Client: This site on endo-1,4-beta-xylanase Z, a bacterial enzyme that cuts xylan, mixes acids and lysines with exposed backbone and a few hydrophobic side chains. How can a nanobody suit them all? Here are the sequences.

Target: MLRKMLPGTLALLMLMSGASIQAEEKAQSGKQGAAELKTTIPVNMDYLIYLPENYDEKEKWPLMLFLHGAGERGDNLDLVTVHGPPKLIKNGKQFPFIVVSPQCPKEQLWQPVELTALLNDIEKNYKVDKDRIYVTGLSMGGFGTWSLAAYTPYRFAALVPICGGGEKFWVKKIKHVPIWVFHGAKDGAVPLDRSQTLVDVLKKEKADVSFTIYPEAGHDSWTETYNNPEVYEWLLKQKRKPEKEVRAAEAKAEAERKAKREAAKKKK

Starting nanobody: QVQLQESGGGLVQAGGSLRLSCAASGNTDSLYLMGWYRQAPGKEREFVAAITRDGSPAYADSVKGRFTISRDNAKNTVYLQMNSLKPEDTAVYYCASNDFEYWGQGTQVTVSS

Co-folded model of the target and the binder:
Amino acid sequence: MLRKMLPGTLALLMLMSGASIQAEEKAQSGKQGAAELKTTIPVNMDYLIYLPENYDEKEKWPLMLFLHGAGERGDNLDLVTVHGPPKLIKNGKQFPFIVVSPQCPKEQLWQPVELTALLNDIEKNYKVDKDRIYVTGLSMGGFGTWSLAAYTPYRFAALVPICGGGEKFWVKKIKHVPIWVFHGAKDGAVPLDRSQTLVDVLKKEKADVSFTIYPEAGHDSWTETYNNPEVYEWLLKQKRKPEKEVRAAEAKAEAERKAKREAAKKKK
Amino acid sequence: QVQLQESGGGLVQAGGSLRLSCAASGNTDSLYLMGWYRQAPGKEREFVAAITRDGSPAYADSVKGRFTISRDNAKNTVYLQMNSLKPEDTAVYYCASNDFEYWGQGTQVTVSS
């Protein structure tokens, strides 16, 4: 149930609806009080969508979400076609999956909550296989790939982050997701260690992570990656691990580590 | 730092052509997507065209088929060939690095009917 706050209100209002609700909890001069914000934020996001050949012949298709770099921000979707899958599609390439390529507004960054809203709408309106949603992106979109995955860690079947980065602490949340990371060794815009640091954490967690470093590439490590058919073949093999299955495997692994520690104590 | 300098603007009759140039100088290693925007009096600045270092172009719908963007990476220069010009193309044209928000000072294009 949505509740609306009056513009400029802040005025301190009142409710059950609101009459004399927790008056002792309201802020007053010289005192701290509890308050509440309940609101909605509209999401406006233009995107390109590609539907596979013979789309109507199947009930469900894998989906790739492609996140572009900082240069392609704006309000003109032709900019979205200058790199990656939408460029390849514009030039005649066919894919056996849906490709969704949103455009980030000027002066913004990719926001996981907005991308989630987009994906929810796409799943409602198109024949999406919810167990085969992939996320990929380059530069700013590489950062977006990492952050979106950590925001919804049980939603995606596989990730291909390219020349991006993210938060070391949160990357453990997606150790169960197959990830293939790409970066140029000579990247001066996003240094290689922005990917290496995350890969190191994931490898320590025994995650299914692969890391391809292009020894002579600068910032453009995405052109070679998206031209590599093995990337798409690898993606198509991946299937989402549902939260229940991931949590059960983690619980089993923890129980086995406990038993091993207890057995080692007894052999002392 | 990067500096962008436009040239090639001017007055032309409808149906005519102009070629704009944008020379980039300074630390240009990070200029992957460069382009052109334009602003007519009383209107918002709008996208015209952009091109990647590997030559992949993008165009606004209003200029497709009439304008061609190209790039000479050795000279750090981007060109906009404007053919079949219309009075509606009258504007100040700005060169920009879309990646890092560097902008030129603009060059006036005026298309008389």
């Amino acid at each position: 149930m949505l509740r609306k706050m009056l513009p400029g209100t802040l005025a301190l209002l009142m409710l059950m609806s609101g009459a004399s609700i927790q008056a002792e909890e309201k802020a007053q001069s010289g005192k701290q009080g509890a308050a509440e914000l309940k609101t909605t934020i509209p999401v406006n996001m233009d995107y390109l969508i590609y539907l596979p050949e013979n789309y109507d012949e199947k009930e469900k298709w894998p989906l790739m979400l492609f996140l572009h770099g900082a240069g392609e921000r704006g309000d003109n979707l032709d900019l979205v076609t200058v790199h990656g899958p939408p460029k390849l599609i514009k030039n005649g390439k066919q894919f056996p999956f849906i490709v969704v390529s949103p455009q980030c507004p000027k002066e913004q960054l990719w926001q996981p909550v907005e991308l989630t809203a987009l994906l929810n709408d796409i799943e409602k309106n198109y024949k999406v296989d919810k167990d085969r949603i992939y996320v990929t992106g380059l530069s700013m979109g590489g950062f977006g790939t990492w952050s979106l995955a950590a925001y919804t860690p049980y939603r995606f079947a596989a990730l291909v982050p390219i020349c991006g980065g993210g938060e070391k602490f949160w990357v453990k949340k997606i150790k169960h997701v197959p990830i293939w990371v790409f970066h140029g060794a000579k990247d001066g815009a996003v240094p290689l260690d922005r990917s290496q640091t995350l890969v190191d954490v994931l490898k320590k967690e025994k995650a299914d992570v692969s890391f391809t470093i292009y020894p002579e590439a600068g910032h453009d490590s995405w052109t070679e990656t998206y031209n590599n058919p093995e990337v798409y073949e690898w993606l198509l093999k991946q299937k989402r691990k549902p939260e229940k299955e991931v949590r059960a495997a983690e619980a089993k692994a923890e129980a086995e580590r406990k038993a091993k520690r207890e057995a080692a104590k007894k052999k002392k | 730092q990067v500096q962008l300098q436009e040239s090639g603007g001017g007055l032309v009759q409808a149906g005519g052509s102009l070629r704009l140039s944008c020379a980039a100088s300074g630390n240009t290693d990070s200029l992957y997507l460069m382009g052109w925007y334009r602003q007519a009096p009383g209107k918002e600045r709008e996208f015209v065209a952009a091109i990647t270092r590997d030559g992949s172009p993008a165009y606004a719908d209003s200029v497709k088929g009439r304008f061609t963007i190209s790039r000479d990476n050795a000279k750090n220069t981007v060109y906009l060939q404007m053919n079949s010009l219309k009075p509606e193309d009258t504007a100040v044209y700005y060169c920009a690095s879309n990646d890092f928000e560097y902008w030129g000072q603009g060059t006036q294009v005026t298309v008389s009917s």

Consultant: It has to cover the hydrophobic patches while giving any buried polar group a partner. Every structure and outcome here is a computed prediction, with no assay behind it. Numbering runs sequentially along each chain, without an antibody scheme. Each step makes swaps in the template, the best nanobody so far.

Client: What does Y32A/P57D do? In CDR1, Y32 rests on the target's H219 and D220 and hydrogen-bonds to the H219 backbone. In CDR2, P57 grazes the target's V82 and K90.

Consultant: It scores above the start and becomes the template. A32 has no lasting contact, but the D57 backbone bonds to the target's K90. The binder's D29 now meets the target's G218 and bonds to the G188 backbone, despite the like charge of D187 nearby. Losing the ring may let CDR1 resettle, though either swap could explain the gain.

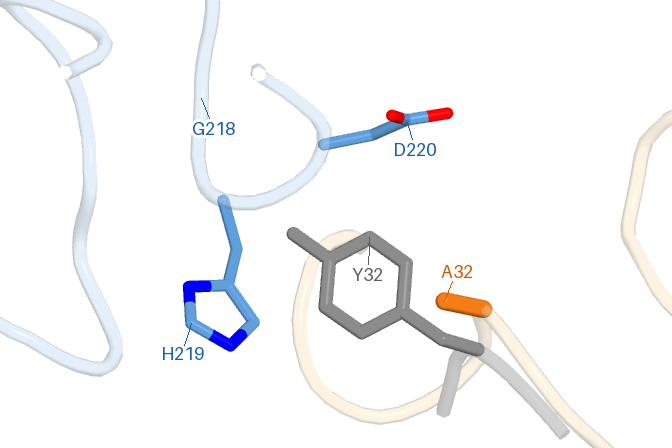
Y32A beside target residues G218, H219 and D220, with the old side chain gray, the new one orange and the target blue. Each close-up shows one of several predicted models, with close polar atoms joined by dashes; the text counts only contacts that most of the models share.

Client: And A50S/A58G, both in CDR2? A50 brushes the target's L79, while A58 sits against D78 and L79.

Consultant: That scores far below the template, with no reliable placement on the target. Serine adds polarity near a leucine and glycine removes a methyl group, so either might spoil a hydrophobic contact.

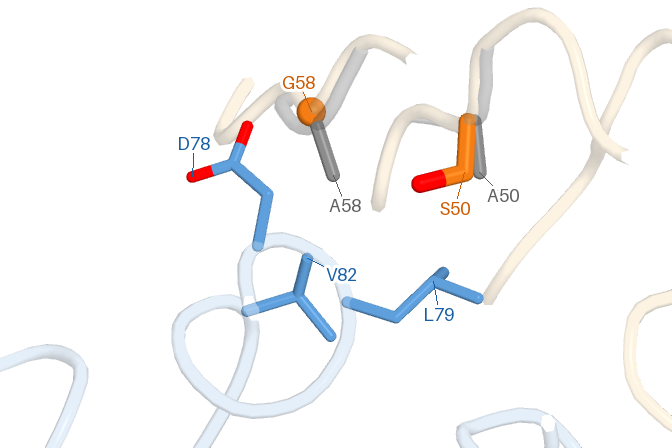
A50S/A58G laid onto the template's pose, with target residues D78, L79 and V82.

Client: What about N98P in CDR3? N98 lies against the target's G71 and hydrogen-bonds to its backbone.

Consultant: The variant scores far below the template, and its position is uncertain. Proline cannot donate a hydrogen bond and restricts the loop, which this template perhaps cannot accommodate.

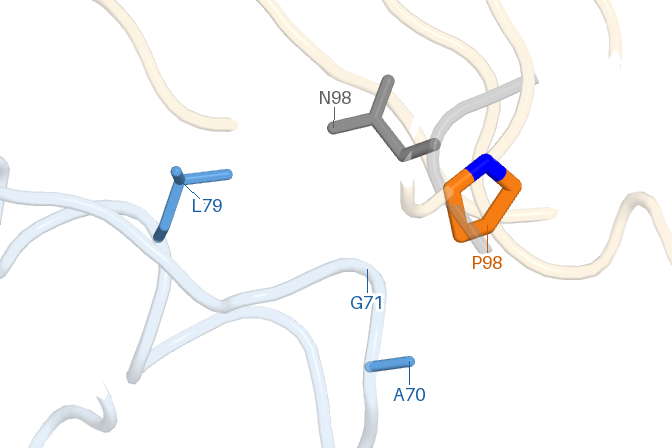
N98P with target residues A70, G71 and L79.

Client: Take T52I/Y59T in CDR2. T52 contacts the target's V82 and H83, and the Y59 backbone bonds to D78.

Consultant: It scores far below, without a dependable binding mode. Isoleucine may crowd the site, or losing the tyrosine may unsettle the strand facing the target's D78.

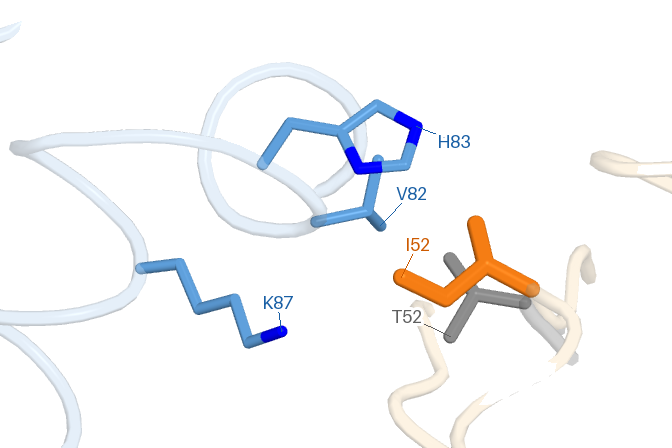
T52I laid onto the template's pose, with target residues V82, H83 and K87.

Client: How does A50W/D57F fare? A50 only skims the target's L79, and D57 has that backbone bond to K90.

Consultant: Far below the template is where it scores, and no clear complex emerges. A light contact need not mean spare room, and two large rings may simply not fit.

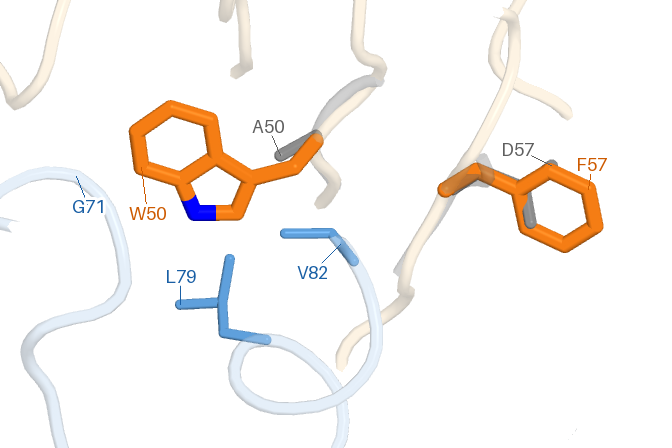
A50W/D57F laid onto the template's pose, with target residues G71, L79 and V82.

Client: Consider L33R/D57T/N98G. L33, in CDR1, covers the target's G71, E72 and V82. D57 bonds to the target's K90, and N98 to G71.

Consultant: This scores far below the template, with no trustworthy fit. Arginine might in principle pair with the target's E72, but it puts charge where leucine shields V82. The other swaps could also be responsible.

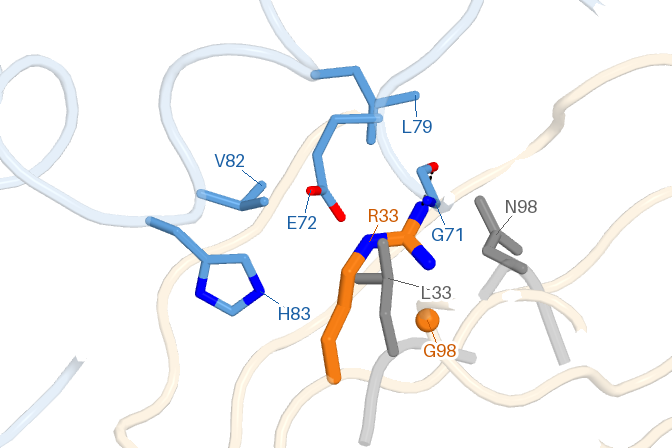
L33R/N98G with target residues G71, E72, L79, V82 and H83.

Client: What if T52S alone changes the residue against the target's V82 and H83?

Consultant: It scores level with the template, which stays. Serine touches both more lightly, and the binder's A32 now reaches the target's W222. The threonine methyl seems dispensable.

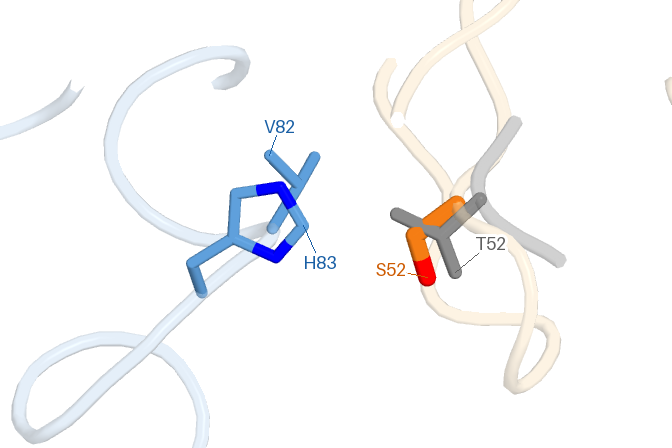
T52S with target residues V82 and H83.

Client: And T28I/A32N/T52S? Neither T28 nor A32 has a stable target contact in the template, and T52 meets the target's V82 and H83.

Consultant: Together they score above it, and all three carry forward. I28 stays out of contact, S52 grazes the same pair, and N32 brushes the target's H83, D220 and W222. The binder's D99 loses a bond to the target's G71 backbone. Since T52S alone changes little, the CDR1 swaps probably contribute, but their shares are unknown.

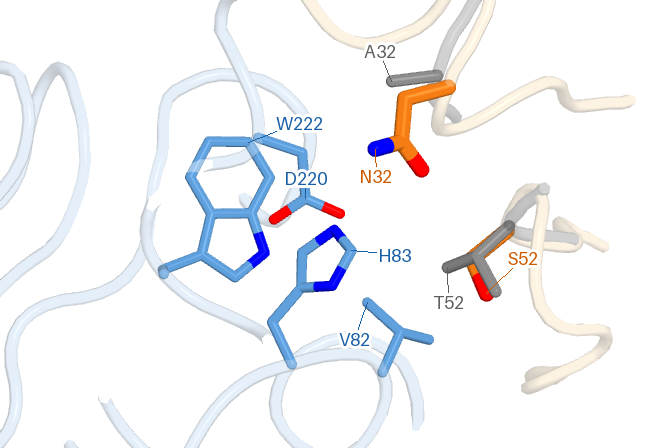
A32N/T52S with target residues V82, H83, D220 and W222.

Client: What happens with S56Y, where the CDR2 serine lies against the target's V82?

Consultant: The new template loses heavily: this variant scores far below it and cannot be placed with confidence. A ring could cover valine well, but the space here is probably too tight.

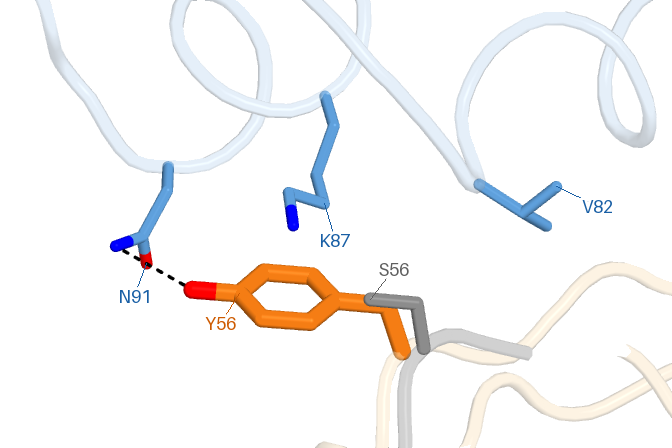
S56Y with target residues V82, K87 and N91.

Client: How about N32I/D54F? N32 lightly meets the target's H83, D220 and W222, while D54 in CDR2 forms a salt bridge with K87.

Consultant: The pair scores far below the template, its placement unresolved. Both swaps put hydrophobic groups beside target charges, and phenylalanine cannot keep the salt bridge. Either could be costly.

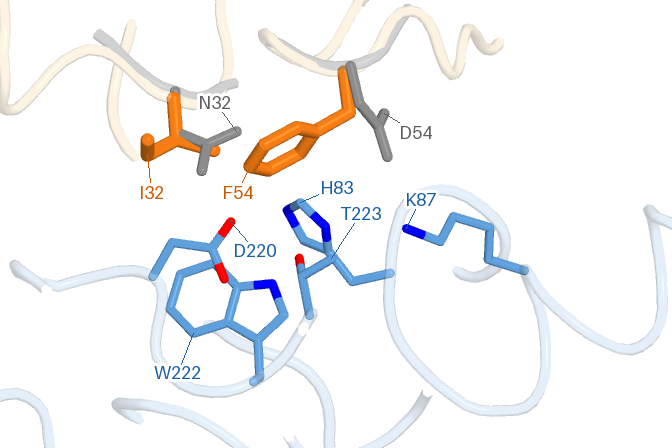
N32I/D54F laid onto the template's pose, with target residues H83, K87, D220, W222 and T223.

Client: What does N98P do on the current template? N98 still touches the target's G71 and bonds to its backbone.

Consultant: Here it scores above the template and replaces it. P98 rests on the target's G71, and the binder's D99 regains its bond to that backbone. In CDR1, N32 bonds to the target's D220 and S30 to the A189 backbone, while D29 leaves G188, G218 and the like-charged D187. Proline may stiffen CDR3 in a useful shape. Only T28I/A32N/T52S separates this from the earlier N98P variant, so the effect evidently depends on that background.

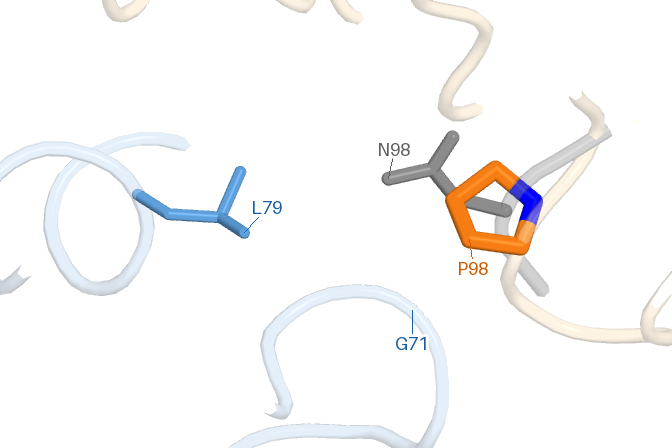
N98P with target residues G71 and L79.

Client: Take N32Y/D57P/P98G. N32 bonds to the target's D220 and leans on W222, the D57 backbone bonds to K90, and P98 covers G71.

Consultant: That scores far below the template. Y32 meets the target's H219 and W222 without the D220 bond, P57 keeps the K90 bond, and G98 scarcely reaches G71. The binder's D99 moves from the target's E72 toward A70, F100 shifts from A189 to G71, and S30 loses its A189 bond. A bulkier CDR1 and a looser CDR3 may both contribute.

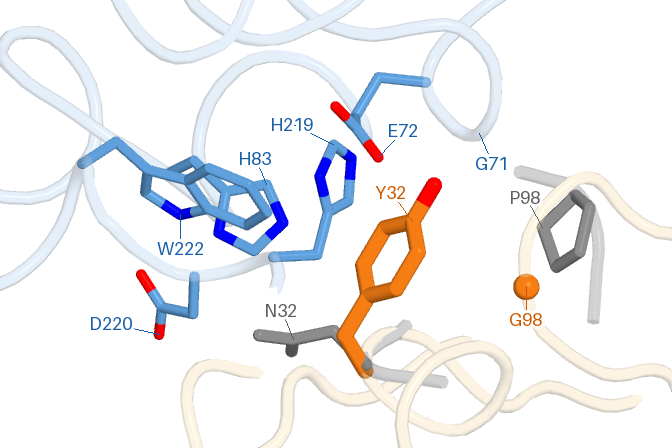
N32Y/P98G with target residues G71, E72, H83, H219, D220 and W222.

Client: And S52W/S56T? S52 grazes the target's V82 and H83, and S56 contacts V82 and K87.

Consultant: With no credible docking, it scores far below the template. Both swaps add bulk around the target's V82, so crowding is a plausible cause.

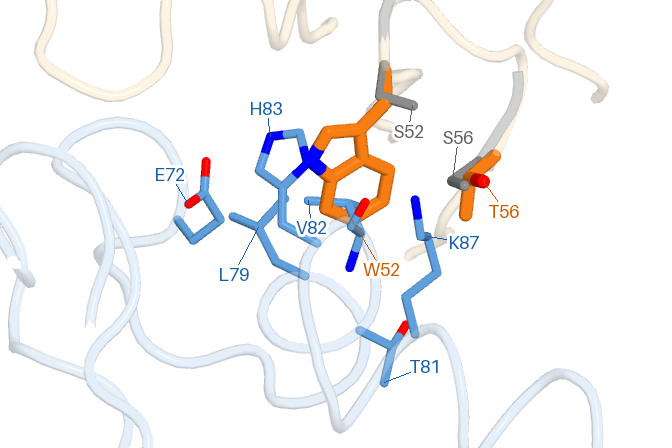
S52W/S56T laid onto the template's pose, with target residues E72, L79, T81, V82, H83 and K87.

Client: What of N32W/S56E/F100Y? N32 engages the target's D220 and W222, S56 meets V82 and K87, and F100 in CDR3 rests on A189.

Consultant: It scores far below the template. W32 spreads over the target's G218, H219, D220 and W222. E56 keeps the serine's contacts, adding a salt bridge to K90 and a bond to N91. Y100 adds a bond to the target's H219, and the binder's Y59 backbone one to N76. These gains don't explain the result, but the lost bonds to the target's D220 from N32, and to A189 from S30, might.

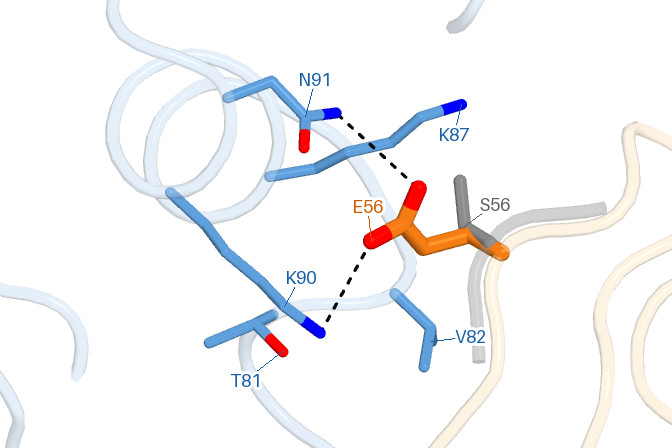
S56E with target residues T81, V82, K87, K90 and N91.

Client: What about N32F alone, replacing the amide that bonds to the target's D220 and touches W222?

Consultant: This single swap scores far below the template. F32 lies against the target's H219, D220 and W222 but cannot hydrogen-bond, and the binder's S30 again loses its bond to A189. That suggests a compact polar group suits this spot better than a ring.

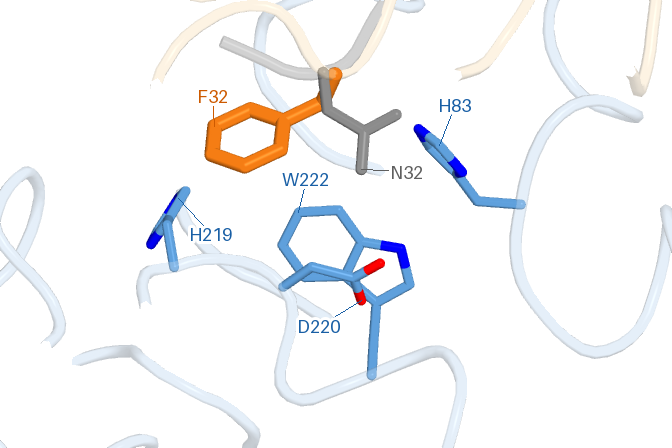
N32F with target residues H83, H219, D220 and W222.

Client: And A58G alone, where alanine sits against the target's D78 and L79?

Consultant: It scores far below, leaving the binding mode in doubt. Glycine removes the methyl contact and loosens the backbone, and either may matter. This swap could also account for the A50S/A58G result.

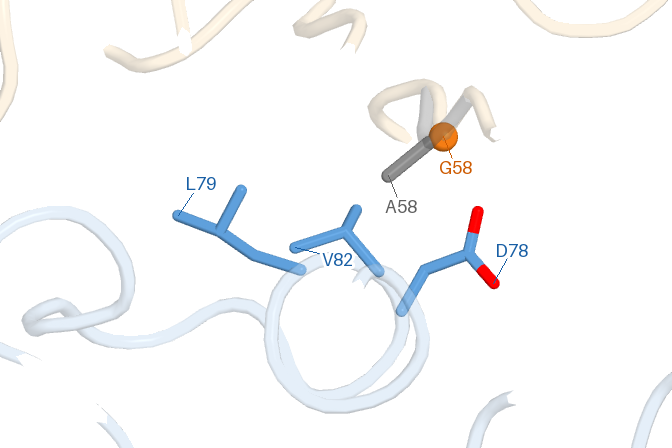
A58G laid onto the template's pose, with target residues D78, L79 and V82.

Client: How does S52V/P98E fare? S52 skims the target's V82 and H83, and P98 lies on G71.

Consultant: The variant scores far below the template and finds no convincing fit. Glutamate gives up proline's rigidity and adds negative charge near the target's E72, while valine removes a hydroxyl. Their effects cannot be separated.

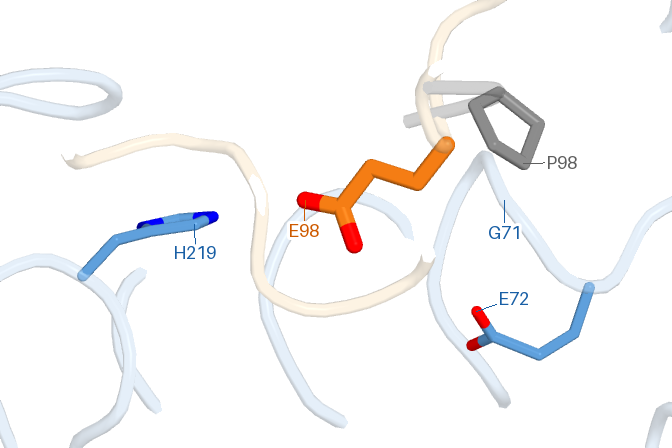
P98E laid onto the template's pose, with target residues G71, E72 and H219.

Client: Which design comes out best overall?

Consultant: The one carrying T28I/Y32N/T52S/P57D/N98P. It scores far above the start, and its interface is predicted with confidence.

Its sequence: QVQLQESGGGLVQAGGSLRLSCAASGNIDSLNLMGWYRQAPGKEREFVAAISRDGSDAYADSVKGRFTISRDNAKNTVYLQMNSLKPEDTAVYYCASPDFEYWGQGTQVTVSS

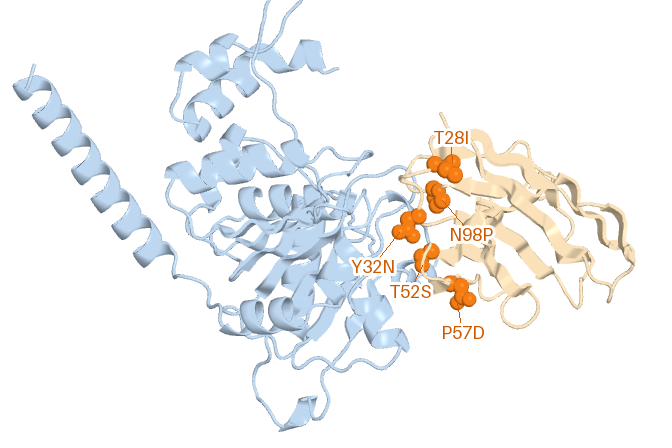
The final complex, with the target pale blue, the binder pale orange and side chains that differ from the start as orange spheres.

Client: So what does this target want from a binder?

Consultant: The predictions favor a close fit made largely with small side chains. The binder's L33, F47 and A58 cover the target's V82 and L79, with small, polar residues at 52 and 56 alongside. A compact hydrogen-bonding residue, N32, suits the target's D220, supported by S30 bonding to A189. In that setting, P98 and D99 suit the target's G71.

Around these, the binder's D54, E44, E101 and K64 pair with the target's K87, K106, R73 and D78 respectively, while backbone at binder positions 57 and 59 bonds to the target's K90 and D78. None of those pairings is tested alone.

The predictions argue against rings at binder positions 32 and 56 and glycine at 58. Less certainly, since those swaps come in combinations, they disfavor bulk at 50 and 52, charge at 33 or 98, and losing the acid at 54. Extra contacts are not expected to strengthen binding if they displace well-placed hydrogen bonds.